# Side-chain changes in a nanobody against a 5'-deoxynucleotidase

The target was a 5'-deoxynucleotidase from Alphaproteobacteria, possibly a single domain of the full protein. Its binding site combined helical surfaces with loops, presenting acidic side chains, nonpolar patches and exposed backbone.

Target sequence: MPSETEASALLTFFTQAGALKDTLRSARTATGRVESVAEHSWRLAVMALVLAPTEPGLDLTRVLQLCLIHDLGEALGGDVPAPAQTTDPDRKARERQDVRSVVAALPPAQRDALIAAYDEADAGTTPEARFVKALDKLETCLQHVEGAQVPDFDFAFNLSYGRAATDAVPTIAALRRPVDDRTRARSASARASEPSTA

Starting nanobody (VHH) sequence: QVQLVESGGGLVQAGGSLRLSCAASGYTSSIFSMGWFRQAPGKEREGVAAMRVSYGIILYADSVKGRFTISRDKGKNTVYLQMDSLKPEDTATYYCAARTTRLRGAPYDHWGQGTQVTVSS

Predicted structure:
Amino acid sequence: MPSETEASALLTFFTQAGALKDTLRSARTATGRVESVAEHSWRLAVMALVLAPTEPGLDLTRVLQLCLIHDLGEALGGDVPAPAQTTDPDRKARERQDVRSVVAALPPAQRDALIAAYDEADAGTTPEARFVKALDKLETCLQHVEGAQVPDFDFAFNLSYGRAATDAVPTIAALRRPVDDRTRARSASARASEPSTA
Amino acid sequence: QVQLVESGGGLVQAGGSLRLSCAASGYTSSIFSMGWFRQAPGKEREGVAAMRVSYGIILYADSVKGRFTISRDKGKNTVYLQMDSLKPEDTATYYCAARTTRLRGAPYDHWGQGTQVTVSS
């Protein structure tokens, strides 16, 4: 049973992780609401529940852990103080620093376990992490074709997005093909609606 | 929409302390994050400290950890930066900034005019 101090620390972490519900992604749901990081991570885990058993040798428990925590640093919403506007070449280091901040309240064993899981997901070198990375890219592409129109969204970019990761996992590569067909259809529709001049 | 005004800058000897204030006005209910940035002459602007307002998540740059403290007055739209054990390297123009969007990775979109901090040796 947790002590009163441990209970306070746990509730602090749970509150901070809940910020993922208020950290928004660029995609929309089918009805137009802007997607949160929390619901992306939830659906990623649902997809993993269904698909990971079809890959020989994967540890399903570890796969699910990686799905749930891979974006934990997003609880700060990219609040690492960084220069405005430009692509930040140190973004991964800043994201890891964000994870350390989010888990700082936890007792050492639980904190270290979450950091290790984050590091595994980020490195992408274990079979479980490679599977999760591939599925994460598939989930992202799927959300963009399912979602309501985002103004000026570049659907053609999604045809190359995460390709190496999804190609590395045959089951996910197979699912990516019909998703890419839908991406092409959305891309073609967007171009057809552009004004033309004589 | 959101206006930010810094105050509290000045000249101080190494080892000394300053407290910067950032008063936010306008549509302040839209603020999700506030932070302090600094820029020395000839250098890129760098982040110093940030706070996710509603969740109490705080982050510091490694160069200021243990010396600087960001805080917020809950009853006021004011964010503070307490700067202790100041070093000549801390000399810079300090800017308060706010983010009014929760889109991950979005830059800070509102900025104050800056306040000068000079640390003499």
């Amino acid at each position: 049973m947790p002590s009163e101090t441990e209970a306070s620390a746990l509730l602090t972490f749970f509150t901070q992780a809940g910020a993922l519900k208020d950290t928004l992604r660029s995609a929309r749901t089918a009805t137009g609401r802007v997607e949160s990081v929390a619901e992306h991570s939830w659906r990623l885990a649902v997809m993993a529940l269904v698909l990971a058993p079809t890959e020989p040798g994967l540890d399903l428990t570890r796969v699910l852990q990686l799905c749930l925590i891979h974006d934990l640093g997003e609880a700060l919403g990219g609040d690492v103080p960084a220069p405005a506007q430009t692509t930040d070449p140190d973004r991964k280091a800043r994201e890891r620093q964000d994870v350390r901040s989010v888990v700082a309240a936890l007792p050492p064993a639980q904190r270290d376990a979450l950091i290790a899981a984050y590091d595994e997901a980020d490195a992408g070198t274990t079979p479980e992490a490679r599977f999760v990375k591939a599925l994460d890219k598939l989930e992202t592409c799927l959300q963009h074709v399912e979602g309501a129109q985002v103004p000026d969204f570049d659907f053609a970019f999604n045809l190359s997005y995460g390709r190496a990761a999804t190609d590395a996992v045959p089951t996910i590569a197979a699912l990516r093909r019909p998703v890419d067909d839908r991406t092409r259809a959305r891309s073609a529709s967007a171009r057809a609606s552009e004004p033309s001049t004589a | 929409q959101v206006q930010l005004v810094e105050s509290g800058g000045g000249l101080v000897q190494a080892g000394g302390s300053l407290r910067l204030s950032c008063a936010a006005s306008g549509y302040t209910s839209s603020i999700f994050s506030m932070g302090w940035f600094r820029q020395a002459p000839g250098k890129e602007r760098e982040g110093v400290a940030a706070m996710r307002v509603s969740y109490g998540i705080i982050l510091y740059a490694d160069s200021v950890k243990g010396r600087f403290t960001i805080s917020r007055d809950k009853g006021k739209n004011t964010v503070y930066l307490q700067m202790d054990s100041l070093k000549p390297e801390d000399t810079a123009t300090y800017y308060c900034a706010a983010r009014t969007t929760r889109l991950r990775g979005a830059p800070y979109d509102h900025w104050g005019q800056g306040t000068q901090v000079t640390v003499s040796s």

All complexes were modeled and all binding outcomes predicted from them, not measured. Numbering runs sequentially along each chain, without an antibody numbering scheme.

In the starting model, the binder's CDR2 laid Y55 and I57 against the target's helices. CDR3 ran along the target loops around L24 and G77, and its R99, R102 and R104 paired with acidic target residues. Each step changed the parent sequence, meaning the best design up to that point.

## Step 1: S33→A/A50→T/L103→D

These changes were predicted to be strongly deleterious. In the parent sequence, S33 in CDR1 hydrogen-bonded to target D79, A50 in CDR2 rested on target D79 and P81, and L103 in CDR3 lay against target R25. The variant had no reliable pose, so the effects of losing a hydroxyl, adding bulk and introducing a charge could not be separated.

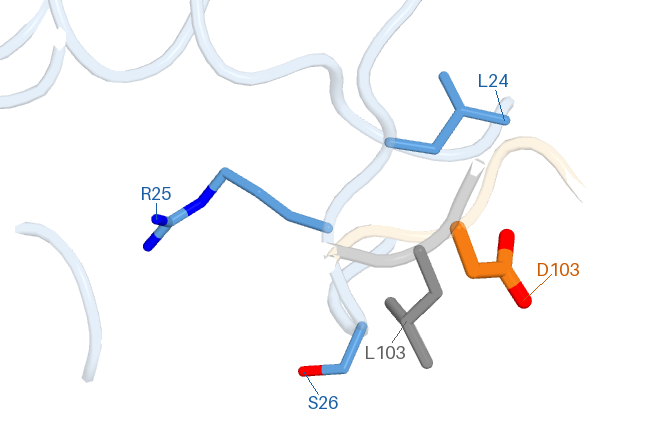
L103→D beside target L24, R25 and S26, with the old side chain gray, the new one orange and target residues blue. Dashes in these pictures mark polar contacts in a single prediction; the text follows the consensus of the predictions, so the two can differ.

## Step 2: Y55→I/L59→R/L103→E

This variant underperformed badly in silico and could not be placed with confidence. Binder Y55 had covered target T15, G18, A19 and D22 and hydrogen-bonded to D22, while L59, also in CDR2, touched target V80, P81 and Q97. Isoleucine lacks tyrosine's broad ring and hydroxyl, a plausible cause, although new charges at 59 and 103 arrived with it.

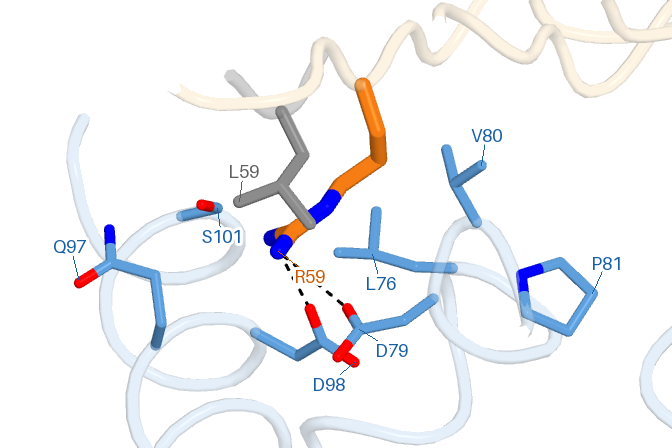
L59→R among target residues including V80, P81, Q97 and D98.

## Step 3: L103→E/Y108→N

The pair was predicted to be neutral and was not retained. Binder E103 gave up leucine's contact with target R25 and only grazed L24 and S26. In the same CDR, N108 lost tyrosine's hydrogen bond to the target D79 backbone. Either the lost contacts mattered little, or new packing between binder F32 and target L76 compensated.

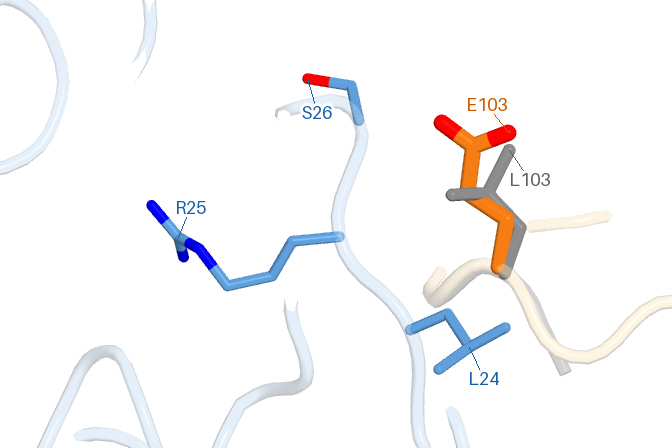
L103→E near target L24, R25 and S26.

## Step 4: R52→M/R99→I/L103→V

Together these changes underperformed in silico. Binder R52 in CDR2 had hydrogen-bonded to target T23 and the A75 backbone, while R99 bonded to the target G77 backbone and formed a salt bridge with D79. Methionine and isoleucine side chains cannot donate hydrogen bonds or pair with an acid, which may explain why no dependable pose emerged.

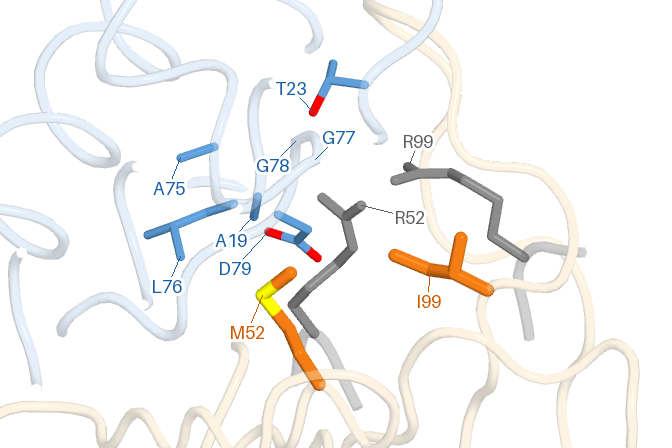
R52→M and R99→I with target residues including T23, A75, G77 and D79.

## Step 5: Y55→K/L103→Y

A large deleterious effect was predicted, and the binding geometry became uncertain. Lysine put a flexible, charged chain where the binder's ring had lain over the small target residues G18 and A19. Any attraction to target D22 apparently did not make up for that loss or for the added bulk beside target R25.

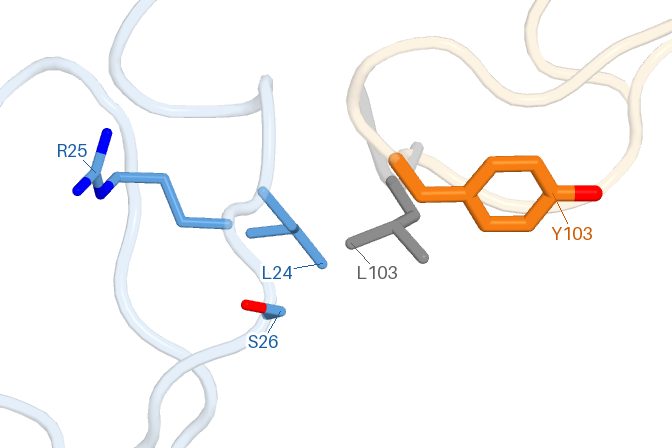
L103→Y near target L24, R25 and S26, with the variant laid onto the parent sequence's pose.

## Step 6: Y55→R/L103→N/R104→E

This combination fell far short in silico and yielded no trustworthy complex. Binder R104 had formed salt bridges with target D71 and E74, despite lying near the positive target R25. Glutamate would be expected to repel those acids, although the simultaneous loss of Y55 and L103 left the blame shared.

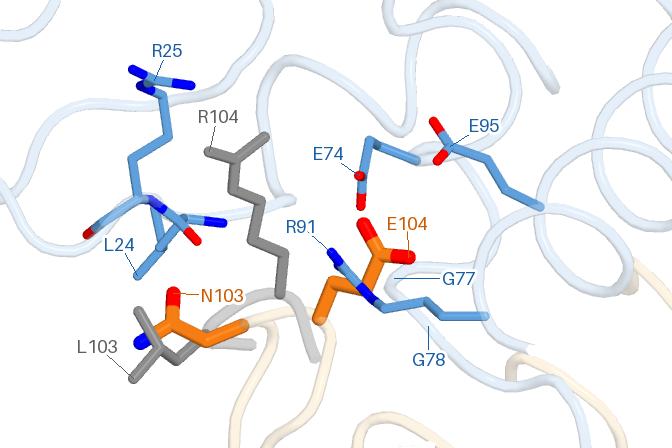
R104→E and L103→N, superimposed on the parent sequence's pose, near target L24, R25 and E74.

## Step 7: L103→F/R104→I/Y108→W

These CDR3 changes were predicted to be highly deleterious. Isoleucine removed the charge that had paired with target D71 and E74, while larger aromatic groups replaced the binder residues facing target R25 and D79. No clear pose remained, but nonpolar bulk seemed a poor substitute for charge pairing.

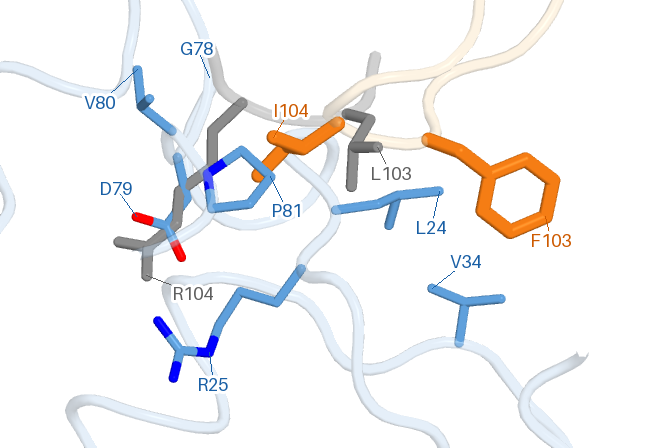
R104→I and L103→F with target residues including L24, R25 and D79.

## Step 8: R52→I/Y55→V

This CDR2 pair underperformed by a wide margin in silico, leaving the binder's placement unresolved. Short, branched side chains could reproduce neither the hydrogen bonds from R52 to target T23 and A75 nor that from Y55 to target D22. This part of the site probably needed both reach and polar groups.

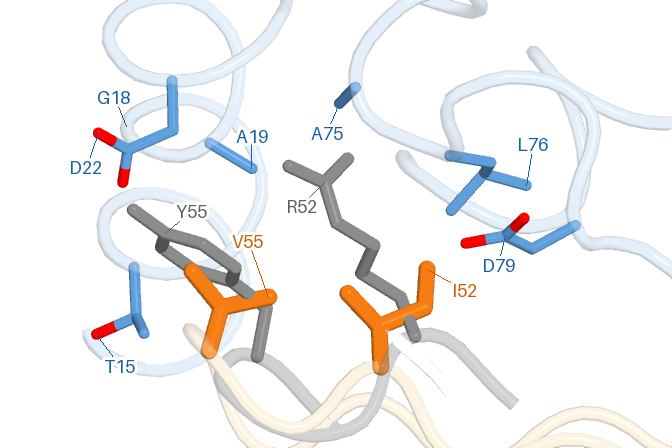
R52→I and Y55→V facing target T15, G18, A19, D22 and A75.

## Step 9: R102→K/L103→I/G105→L

The prediction for this set was deleterious. Binder R102 had formed a salt bridge with target D22, and G105 a backbone hydrogen bond with target G77. Lysine preserved the charge and isoleucine the nonpolar character, making leucine in place of glycine the least conservative change. Without a credible pose, it remained only a suspect.

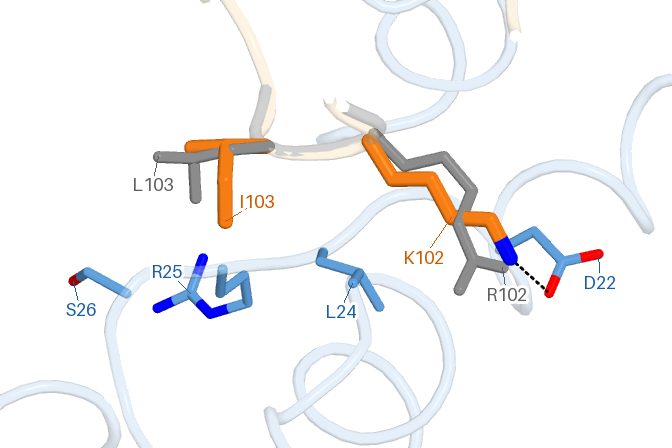
R102→K and L103→I beside target D22, L24, R25 and S26.

## Step 10: R102→M/R104→W/G105→N

The variant greatly underperformed in silico and had no well-defined pose. Methionine and tryptophan removed the binder charges facing target D22, D71 and E74. Losing those salt bridges was a likely cause, and the effect of asparagine at 105 could not be judged separately.

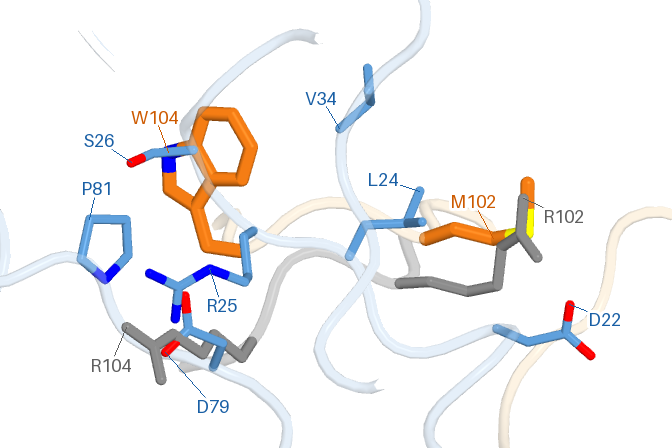
R104→W and R102→M near target D22, L24, R25 and D79.

## Step 11: G56→P/I58→V/Y108→T

These changes were predicted to be severely deleterious. Binder G56 and I58 had only brushed target Q16 and S101, respectively, and the hydrogen bond from Y108 had been lost without net penalty in step 3. The contacts therefore did not explain the result. Proline may have distorted the turn beside Y55, but the model was too uncertain to show this.

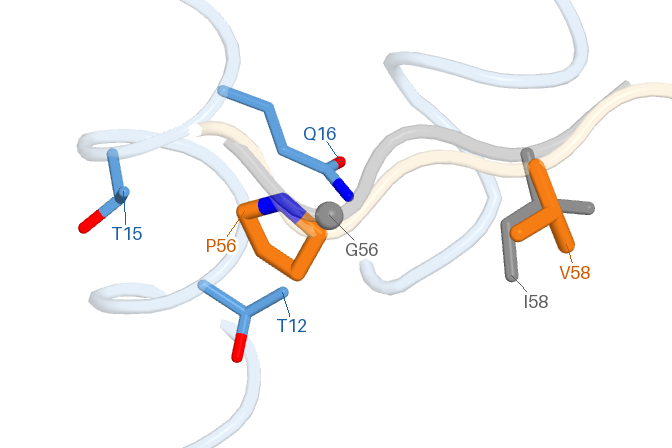
I58→V and G56→P, overlaid on the parent sequence's pose, near target T12, T15 and Q16.

## Step 12: Y55→M/I57→E/L103→M

In silico, this set underperformed heavily, with no convincing placement. Binder I57 had nestled against target Q16, A75 and L76, a largely nonpolar patch where burying glutamate would probably be costly. Methionine at 55 retained hydrophobicity but lacked the flat ring and the hydroxyl for target D22.

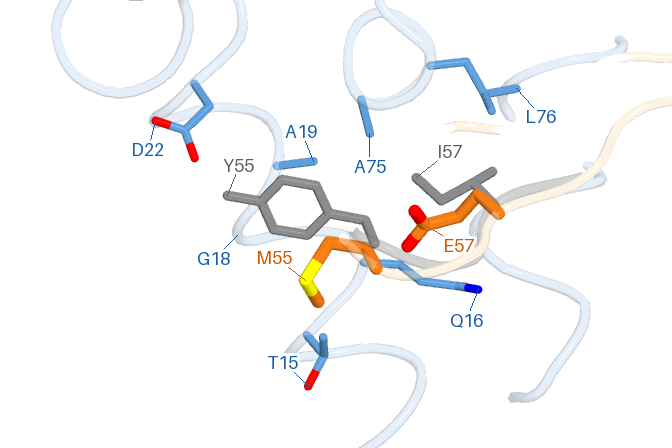
Y55→M and I57→E, placed on the parent sequence's pose, near target Q16, D22, A75 and L76.

## Step 13: Y55→Q/Y108→V

The pair was predicted to be strongly deleterious, and its pose was unreliable. Glutamine can form hydrogen bonds but presumably could not cover the target helix from T15 to D22 as tyrosine had. Valine at binder position 108, near target D79, may have contributed. The starting design remained the parent sequence.

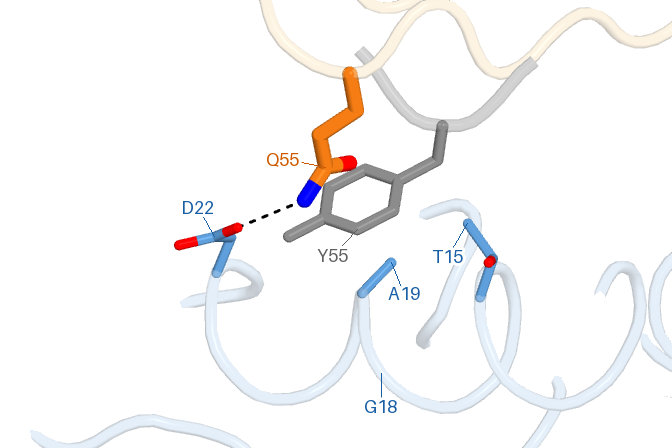
Y55→Q against target T15, G18, A19 and D22.

## Step 14: A50→R/R102→K

This variant far outperformed the parent sequence in silico and replaced it. Where alanine had simply rested against target D79 and P81, binder R50 formed salt bridges with D79 and D98 and contacted L76. Binder K102 kept the salt bridge to target D22 and the backbone bond to L24.

Nearby, binder G56 gained a backbone hydrogen bond to target Q16, I57 reached target S101, and L59 traded target P81 for L76. The new charge pairing at 50 was the likeliest source of the gain, although neither change was tested alone.

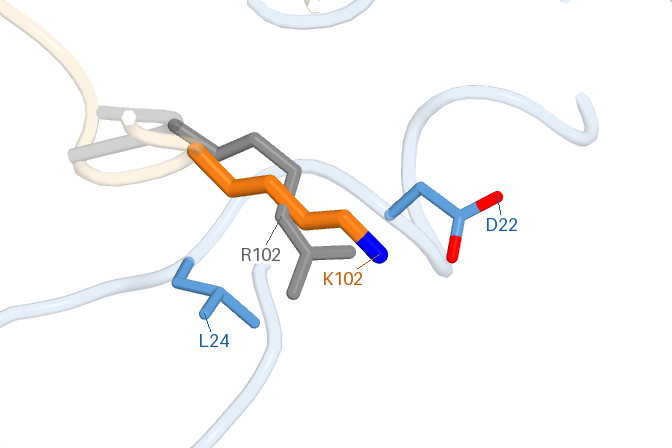
R102→K beside target D22 and L24.

## Step 15: L59→H/G105→N/A106→S

These changes were predicted to be beneficial and were carried forward. Binder H59 lost leucine's contact with target L76 but stayed against Q97 and added a hydrogen bond to S101, suggesting that a polar ring suited this helix. Binder G105 had already lost its bond to target G77, and positions 105 and 106 made only glancing contact before and after, so their contribution was unclear.

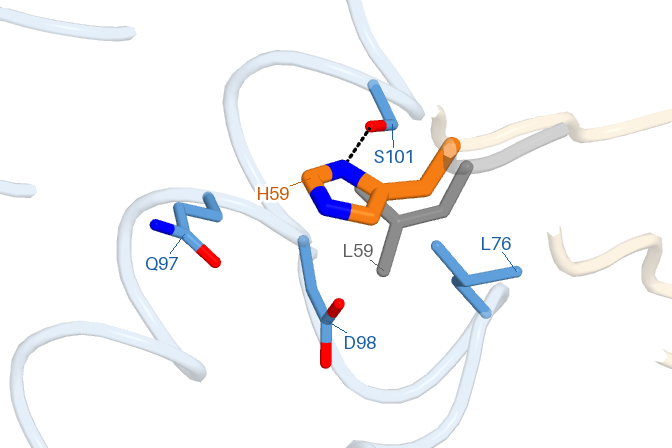
L59→H with target L76, Q97, D98 and S101.

## Step 16: F32→I/H59→R/Y108→H

The predicted effect was neutral, so the parent sequence stood. Binder R59 formed salt bridges with target D79 and D98 and bonded to the R94 backbone, while H108 bonded to the target G78 backbone. Against this, the contact of F32 with target T23 and the bond from H59 to target S101 disappeared. Binder R50 had engaged the same acids in step 14, so another arginine may have added little.

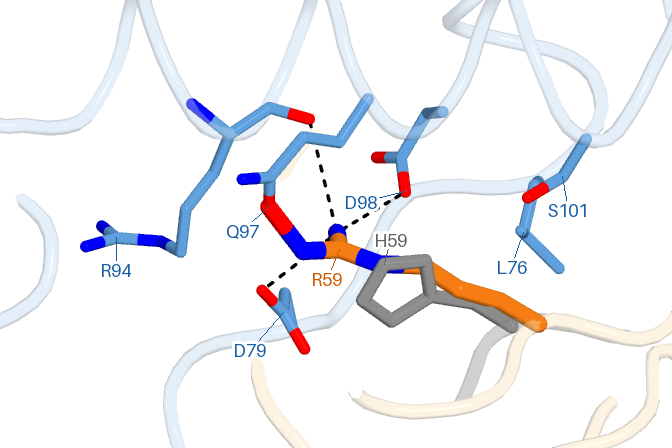
H59→R among target residues including D79, R94, Q97 and D98.

## Step 17: F32→I/S33→A/S54→A

This set outperformed the parent sequence in silico and was kept. None of the new residues, in CDR1 and CDR2, touched the target consistently, and the contact of F32 with target T23 was lost. Elsewhere, binder F37 met target V80, Y55 met target Q16, and R99 bonded to the target L76 backbone, while H59 lost its bond to target S101. The benefit may have been indirect, through loop shape.

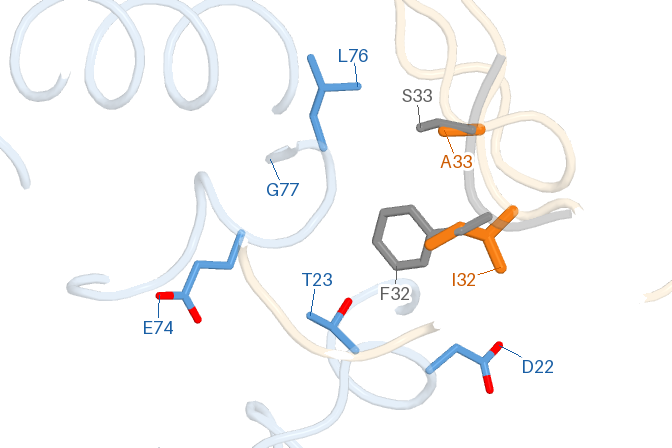
F32→I and S33→A with target D22, T23, E74, L76 and G77.

## The resulting design and what the predictions favored

The best design came from step 17 and carried F32→I/S33→A/A50→R/S54→A/L59→H/R102→K/G105→N/A106→S. It far outperformed the starting nanobody in silico, with a confidently modeled interface.

Final sequence: QVQLVESGGGLVQAGGSLRLSCAASGYTSSIIAMGWFRQAPGKEREGVARMRVAYGIIHYADSVKGRFTISRDKGKNTVYLQMDSLKPEDTATYYCAARTTKLRNSPYDHWGQGTQVTVSS

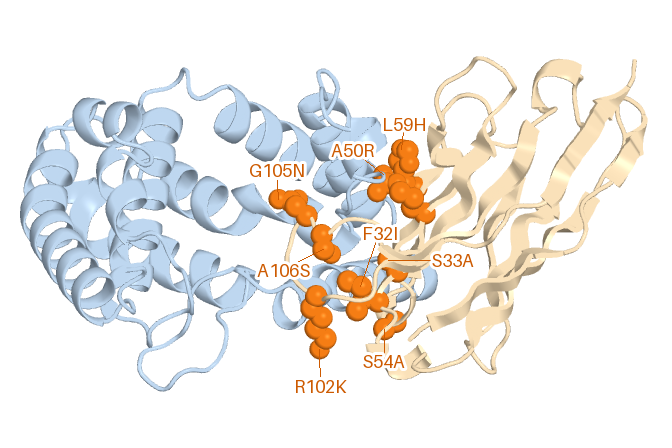
The whole final complex, with the target pale blue, the binder pale orange and side chains that differ from the start as orange spheres.

The predictions favored positive binder side chains facing the target's acids: arginine at 50 for D98, lysine or arginine at 102 for D22, and arginine at 104 for D71 and E74. They also favored keeping binder R52 and R99 as hydrogen-bond donors to the target backbone. Against the helices, the preferred binder residues were tyrosine at 55, nonpolar isoleucine at 57 and a polar side chain such as histidine at 59. Positions 103 and 108 tolerated at least one polar pair.

The changes to avoid appeared to be removing the charge at 104, making 52 or 99 nonpolar, and placing proline at 56 or an acid at 57. Most consistently, every variant lacking Y55 was predicted to be far worse. Because changes always came in groups, these preferences remained inferences about individual positions.